How does a protein grip a surface that mixes opposite charges with exposed hydrophobic side chains? This site on GFA, the glutathione-dependent formaldehyde-activating protein from Pseudomonadota, poses that problem: its glutamates and arginines need water or polar partners, while its aromatic rings and leucines favor burial.

The target sequence is: MTILKGSCHCGNIQFEVHTGLRDIVKCNCSLCSRKNALMAQAEPEEFVLVSGEDSLGLYQWNTGVARHYFCKNCGIYTHHWRRSKPCFAYNVACIEGVDKDNITEFTQVDGRSFSVTKED

Our starting binder is a nanobody: EVQLVESGGGLVQAGGSLRLFCAASGFTVSDYWMAWLRQAPGKRREWVALIESDGETFYAKSVKDRFTISRDNAKNTVSLQMNSLKPEDTAIYFCAKANYAGPLGFASWGQGTQVTVSS

Here is the predicted structure of the unmutated complex.
């Protein structure tokens, strides 16, 4: 069983992912283009927040399909919950021991084309 | 003290139905995400159904349209109605509470109730 450890920059948010990196995507919607992150996927039972709930900020826009979480102290986007699948996605750059600059296999997702009320 | 007690499991023929119940104490079920998970022999635990604190429900693809999660806030219980059961639904079923109020992972679960579906 693979367990990945993730954190924001200040360490307030600590989480685990109980699977290996898979289904890595980069989306071009207006939010995703600004956060500029590679996101890996996890099933509901595979993502566990270890600590730092009080430091989590929540952002929702458009239809609210995704619940976007970031650290209120250091600003790092850590993960989101996508209700439509459903699944978790998490910022690969938050994972210990992963060199995100060496990740060359990911899917480009056209989030602009699926937005109903402005970029989802 | 948080406690989750599952019940309602048993042996049923394929195509049949069962309803599972989860009695919760030490917390209010409507304040948290609640889920049903299952574990078949030799397999890892997997999610089955989820109800968010706002009442929205979600299902694993393998059980969608056959299973229904619901809760009774007055009794502080969560239930899983399972219809059109298949042998591959055989597993120990667990009721789970999210660590925190939201989609932040599940860390508390009961001891489980066995569901066995015969062909």
């Amino acid at each position: 069983m693979t367990i990945l450890k993730g954190s924001c920059h200040c360490g307030n948010i600590q989480f685990e992912v109980h699977t290996g990196l898979r289904d890595i995507v980069k989306c071009n919607c207006s939010l995703c283009s600004r956060k500029n992150a590679l996101m890996a996927q996890a099933e509901p039972e595979e993502f566990v927040l270890v600590s730092g709930e009080d430091s989590l900020g929540l952002y929702q826009w458009n239809t609210g399909v995704a619940r976007h979480y970031f650290c209120k102290n250091c600003g790092i986007y850590t993960h989101h919950w996508r209700r439509s699948k459903p699944c978790f996605a998490y910022n690969v750059a938050c994972i210990e021991g992963v060199d995100k600059d060496n990740i060359t296999e990911f899917t480009q997702v056209d989030g602009r084309s699926f937005s109903v009320t402005k970029e989802d | 003290e948080v406690q989750l007690v599952e019940s309602g499991g048993g042996l049923v023929q394929a195509g049949g139905s069962l309803r599972l119940f989860c009695a919760a104490s030490g917390f209010t079920v409507s304040d948290y995400w609640m889920a049903w998970l299952r574990q078949a022999p030799g397999k890892r635990r997997e999610w089955v159904a989820l109800i968010e604190s706002d009442g929205e429900t979600f299902y694993a693809k393998s059980v969608k349209d056959r299973f229904t999660i619901s809760r009774d806030n007055a009794k502080n219980t969560v239930s899983l109605q399972m219809n059109s059961l298949k042998p591959e639904d055989t597993a120990i079923y667990f009721c789970a509470k999210a660590n925190y109020a939201g989609p932040l992972g599940f860390a508390s679960w009961g001891q489980g109730t066995q569901v066995t579906v015969s062909s």

Numbering runs sequentially along each chain, with no antibody scheme. Every structure and outcome here is computed, and none is confirmed by experiment.

At the start, the binder's W33 and L50 lie against target W81, and its CDR2 acids E52 and D54 pair with target R67 and R83. From the framework, R44 pairs with target E46, while W47 meets target E43, P44, E45 and P86. CDR3 reaches target L49 and its surroundings. Each round mutates the best design so far, the incumbent.

Suppose we can afford only variants predicted to bind better: does L104→M with F106→S qualify? It doesn't; predicted binding is flat. In CDR3, L104 had a backbone hydrogen bond with target L49 and leaned on L49 and L56, whereas methionine lies against target E45. F106 only grazed target P44, but serine hydrogen-bonds to the backbone of target L49. Binder P103 also leaves target F88. One link to L49 may compensate for the other, and the incumbent stays.

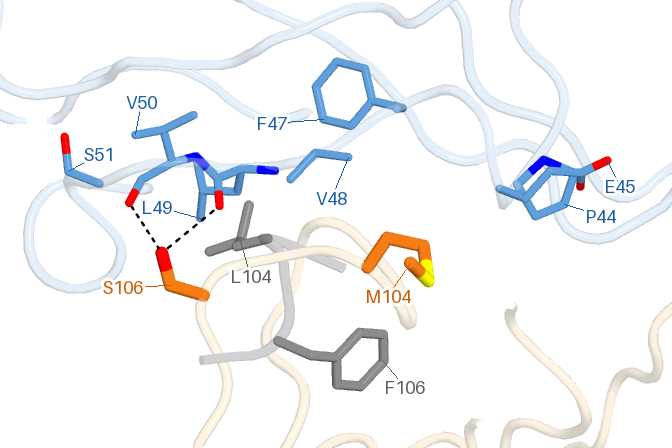
L104→M and F106→S near target P44, E45 and L49, with the old binder laid onto the new pose, old side chains gray, new ones orange and target residues blue. Each close-up shows one of several predicted models, with close polar atoms joined by dashes; some don't hold up in repeat predictions, and the text doesn't count them.

Is binding lower or higher after E52→W and F58→L in CDR2? Lower, by prediction. E52 formed salt bridges with target R67 and R83 and a hydrogen bond to W81, while F58 covered target R83 and P86. The variant cannot be placed reliably, so its contacts are unknown. Removing an acid beside arginines is a plausible cost, but we cannot separate the two mutations.

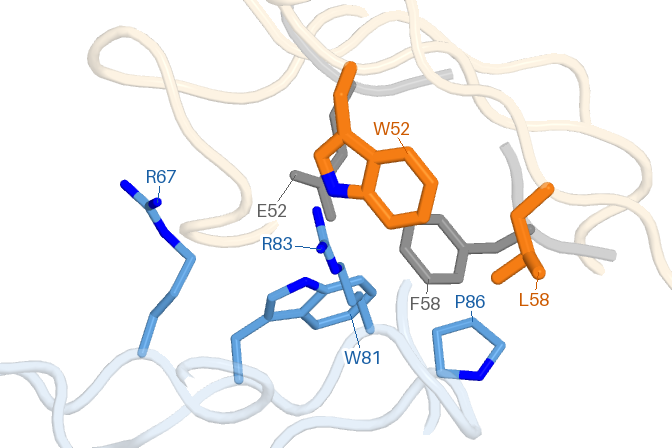
E52→W and F58→L beside target R67, W81, R83 and P86.

How would you characterise the impact of Y100→V on the bound state? The modelled bound state is essentially unaltered. This CDR3 tyrosine rested on target L49 and E53. Valine gives up the leucine but keeps the glutamate, adding a hydrogen bond to it through the backbone. The ring seems dispensable here, though without a gain we keep it.

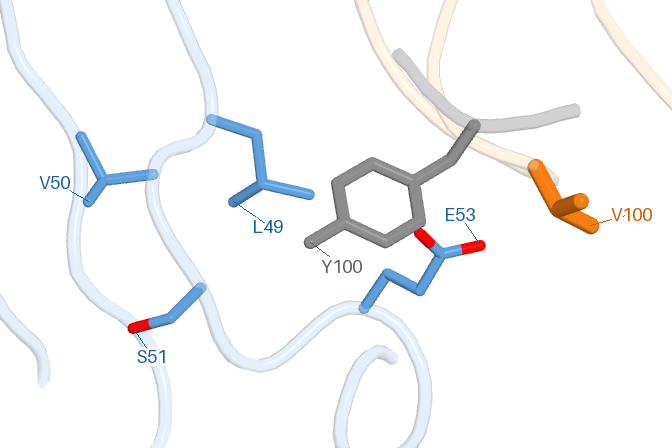
Y100→V with target L49, V50, S51 and E53.

Does W33→Y together with Y59→R hurt or help? It hurts predicted binding. W33 in CDR1 lay against target W81, while Y59 in CDR2 scarcely reached target P86. No dependable arrangement emerges for the variant. A smaller ring may cover the target tryptophan less well, although the added positive charge could also be responsible.

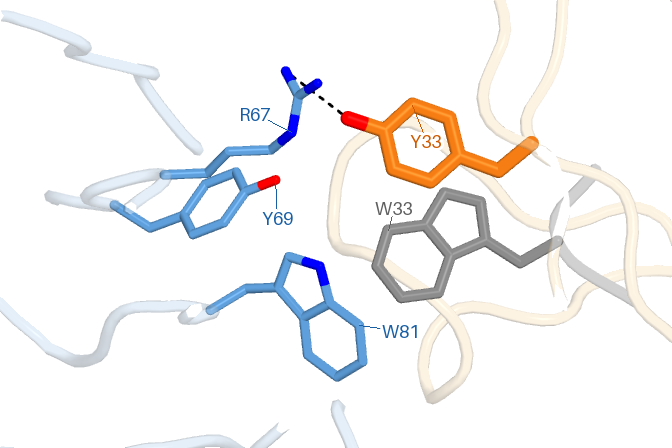
W33→Y with target R67, Y69 and W81.

How would G102→A change the binder's engagement with the target? It strengthens computed engagement. This CDR3 glycine had no lasting contact, and alanine now rests on target Y69. A methyl group offers the ring a small nonpolar surface and also restricts the binder's backbone, and either effect could contribute. This variant becomes the incumbent.

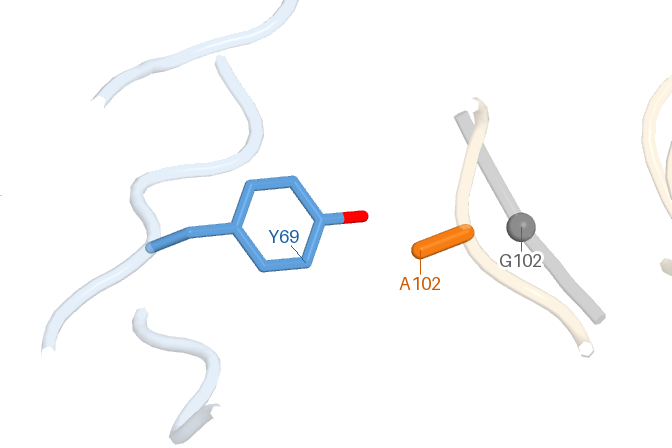
G102→A beside target Y69.

Does G105→I, further along CDR3, earn a place in a budget reserved for improvements? It doesn't; predicted binding goes down. Glycine only brushed target F47 and V48, and with isoleucine the binder finds no convincing placement. Perhaps the loop passes too close to the target for a branched side chain, or needs a bend that glycine allows.

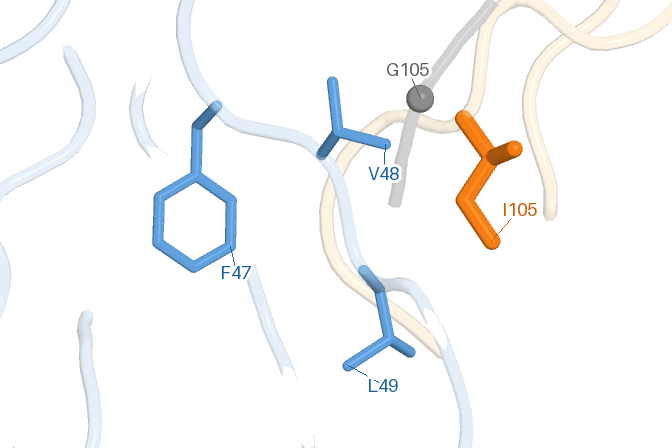
G105→I near target F47, V48 and L49.

After L104→V, is binding lower or higher? Neither; it is predicted to be much the same. The shorter valine only skims target F47, V48 and L49, giving up leucine's backbone hydrogen bond with target L49 and its packing against L49 and L56. Binder A102 also loses target Y69. The contacts do not explain why these losses cost so little, and leucine stays.

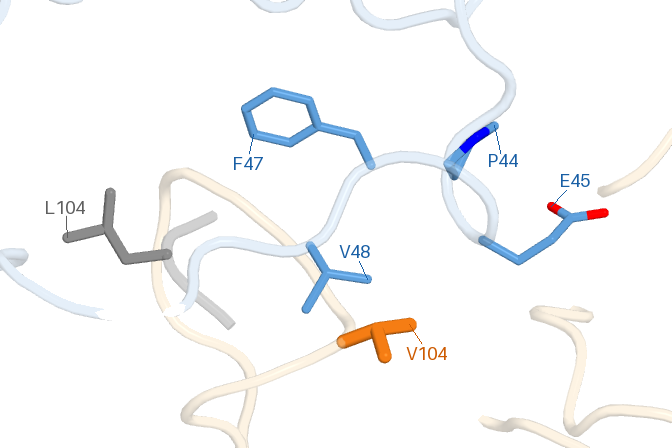
L104→V near target P44, E45, F47 and V48, with the old binder laid onto the new pose.

What does E56→W in CDR2 do to the bound state? Its computed stability is about unchanged. In the incumbent, E56 forms a salt bridge with target R83; tryptophan lies against that arginine instead, and the binder shifts. Binder N99 gains a hydrogen bond to target E53, and binder Y100 moves from E53 to target Y69. Meanwhile binder A102 leaves Y69, and binder L104 loses its backbone bond with target L49. Gains and losses appear to cancel, so the incumbent stands.

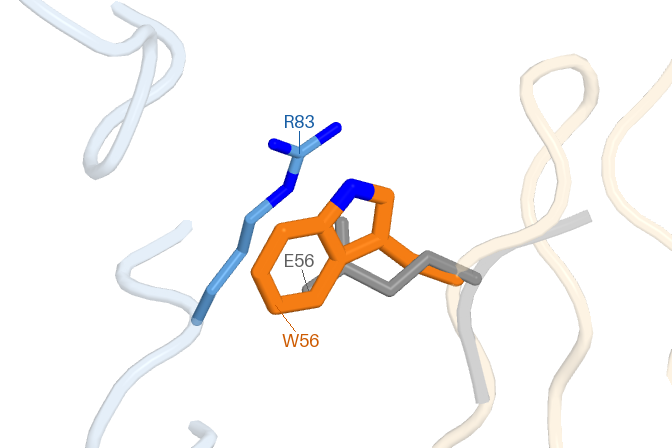
E56→W beside target R83.

Would you say that Y59→R, A102→G and L104→Y together hurt or help? They hurt, according to the prediction, and leave no trustworthy pose to inspect. Y59 hardly met target P86, but A102 touched target Y69, and L104 held target L49 and L56. Undoing the helpful alanine is one suspect. Yet R59 has now appeared in two losing variants, and tyrosine may be too bulky at 104, so blame remains unassigned.

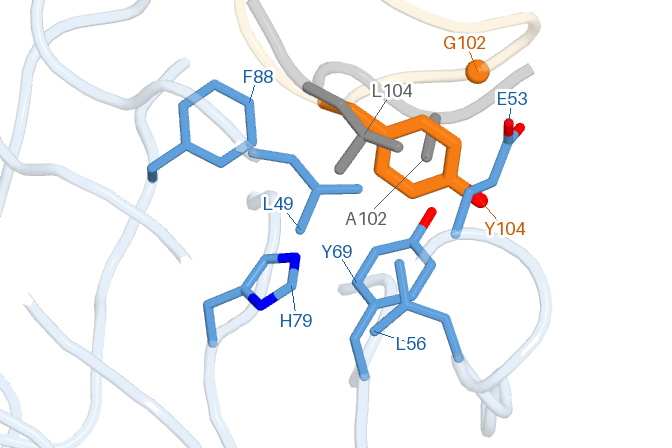
L104→Y and A102→G among target L49, E53, L56, Y69, H79 and F88.

How would E56→Y with F58→S alter engagement? The pair strengthens modelled engagement and is carried forward. Tyrosine trades the salt bridge with target R83 for packing, while serine releases R83 and keeps target P86. An aromatic ring suits arginine's flat, charged group, and shrinking its neighbor may give it room.

The binder also shifts. Its W47 switches a hydrogen bond from target E43 to E45, its Y100 leaves target E53 and makes a backbone hydrogen bond to target Y69, its A102 meets target L49, and its E52 loses the bridge to target R67. Neither mutation can claim this gain alone.

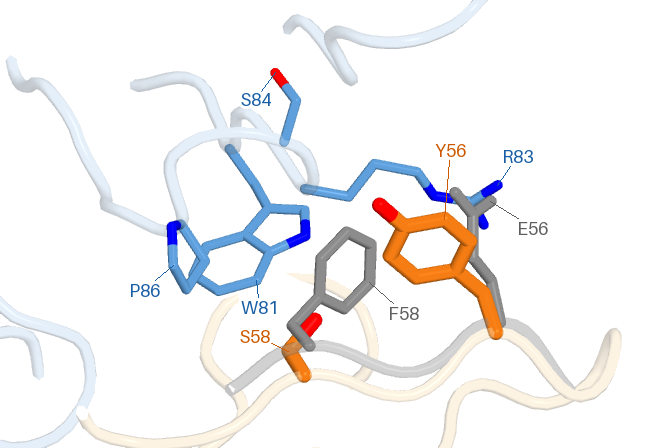
F58→S and E56→Y with target W81, R83, S84 and P86.

If we pay only for better binding, does the combination of S53→D, P103→G and F106→G qualify? It qualifies; predicted binding goes up, and all three join the incumbent. In CDR2, S53 had no stable partner, whereas aspartate pairs with target R67. In CDR3, P103 rested on target F88; G103 merely brushes it and target P44 and F47, while position 106, previously unengaged, skims target V48.

Binder W33 moves from target R67 to F88, binder W47 returns its hydrogen bond to target E43, and binder Y100 trades its bond to target Y69 for packing against R67. Charge pairing or a more pliable loop could explain the gain.

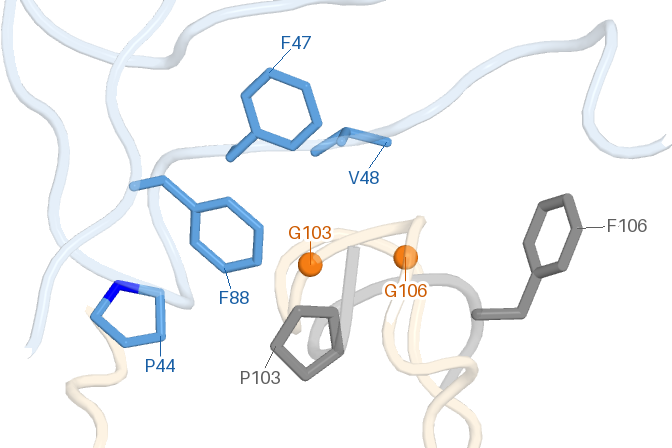
P103→G and F106→G near target P44, F47, V48 and F88.

Is binding lower or higher when S58→F restores the original CDR2 residue? Lower, in the prediction. Serine touched target P86; phenylalanine touches both P86 and R83, yet binder D53 loses its salt bridge with target R67. The ring may compete with binder Y56 for room around R83. This round isolates position 58 and favors keeping serine in this setting, despite its smaller reach.

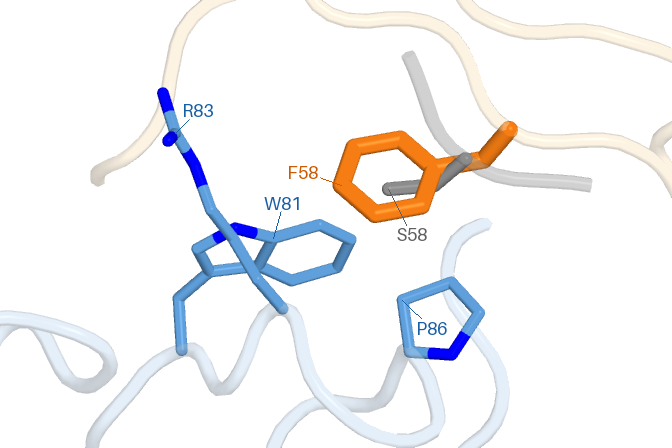
S58→F with target W81, R83 and P86.

How would you describe the effect of N99→H on the bound state? It is predicted to be about as stable as before. Histidine preserves this CDR3 asparagine's hydrogen bond to target E53 and adds packing there. However, binder R44 loses a hydrogen bond to the backbone of target H18, and binder Y100 leaves target R67. The exchange seems even, so asparagine remains.

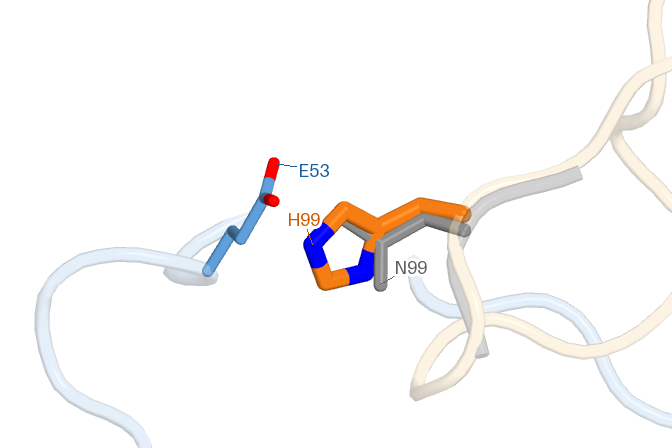
N99→H beside target E53.

Does Y100→P hurt or help the binder? It helps predicted binding, giving a new incumbent. Tyrosine lay against target R67 and Y69, proline keeps only R67, and binder D53 loses its salt bridge to that arginine. These losses do not explain a gain, though proline may hold CDR3 in a suitable shape. Notice that the same bridge vanished with S58→F, so its loss alone does not decide an outcome.

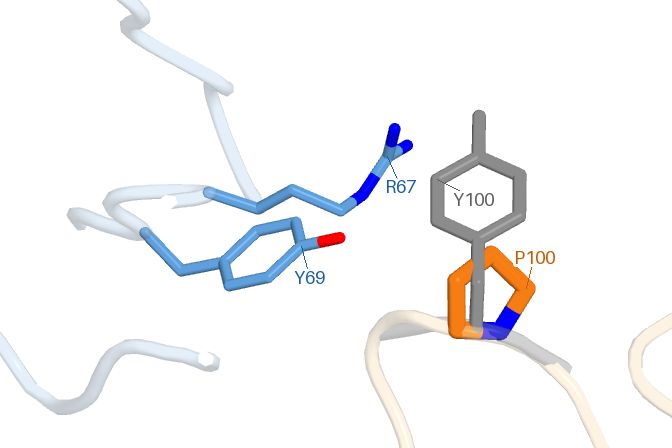
Y100→P with target R67 and Y69.

What would a neighboring proline, N99→P, do to engagement? It leaves computed engagement about unchanged and is not kept. Proline cannot donate asparagine's hydrogen bond to target E53 and hardly reaches that residue. Binder P100 also leaves target R67, and binder L104 leaves target E45. The bond to E53 therefore looks inessential, unless added stiffness offsets its loss.

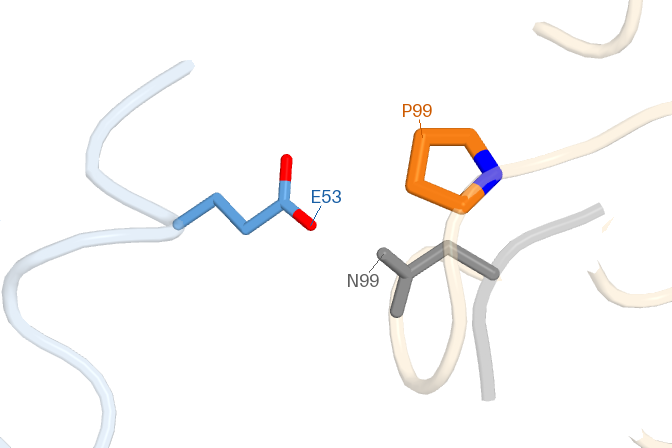
N99→P beside target E53.

On our improvements-only budget, do Y59→W, N99→Y and G106→E together make the cut? They don't; expected binding falls. Position 59 still only grazes target P86, and Y99 replaces the hydrogen bond to target E53 with packing. Where G106 brushed target F47 and V48, glutamate presses on V48 and approaches the like charge of target E16.

Binder E52 regains its bridge to target R67 but loses packing against R83, binder L104 gains a backbone bond with target F47, and binder P100 leaves R67. Repulsion is plausible, but three mutations share this result.

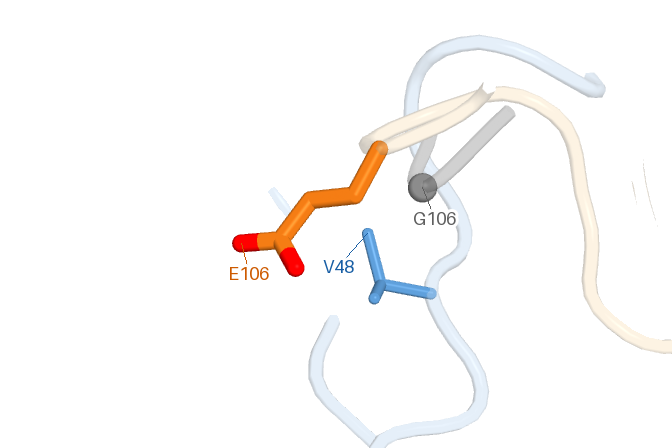
G106→E, one of this round's three mutations, beside target V48.

Is binding lower or higher with G106→E alone? Lower, as modelled, so glycine stays. Glutamate again replaces a light touch on target F47 and V48 with packing against V48, and it suffices for a loss without the other mutations. No close approach to target E16 appears this time. An inference that fits both rounds is that a carboxylate pays to shed water beside a hydrophobic valine.

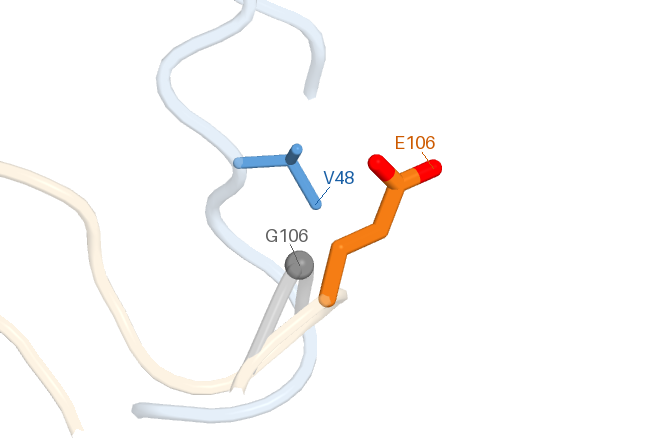
G106→E on its own beside target V48.

The best design overall is thus the incumbent carrying S53→D, E56→Y, F58→S, Y100→P, G102→A, P103→G and F106→G. It is predicted to bind far better than the start, with moderate confidence in its interface.

Its sequence is: EVQLVESGGGLVQAGGSLRLFCAASGFTVSDYWMAWLRQAPGKRREWVALIEDDGYTSYAKSVKDRFTISRDNAKNTVSLQMNSLKPEDTAIYFCAKANPAAGLGGASWGQGTQVTVSS

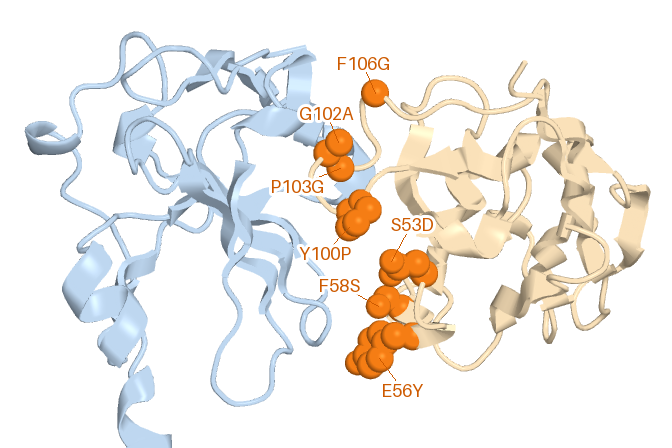
The whole final complex, with the target pale blue, the binder pale orange and side chains that differ from the start as orange spheres.

So what does this target want from a binder? Around target W81, F88 and R83, the predictions favor hydrophobic cover edged with acids. Binder W33 and L50 cover W81, with W33 also reaching F88; binder E52 and D54 pair with R83; and binder Y56 lies against that arginine, with a small S58 on target P86. In the framework, W47 spans target E43 to E45 and P86, and R44 pairs with target E46, though neither binder residue was varied.

In CDR3, the predictions favor mostly compact side chains and backbone hydrogen bonds. Binder P100 meets target R67, binder A101 meets target Y69 and H79, and the binder's A102, L104 and G105 bond backbone to backbone with target L49, P44 and F47, respectively. Binder position 99 tolerates histidine or proline, and 104 tolerated valine in an earlier setting. The changes to avoid, by prediction, are a bulky branched residue at 105, glutamate at 106 and phenylalanine at 58 alongside Y56. Replacing binder W33 or E52 also looks risky, although each was changed only together with another residue.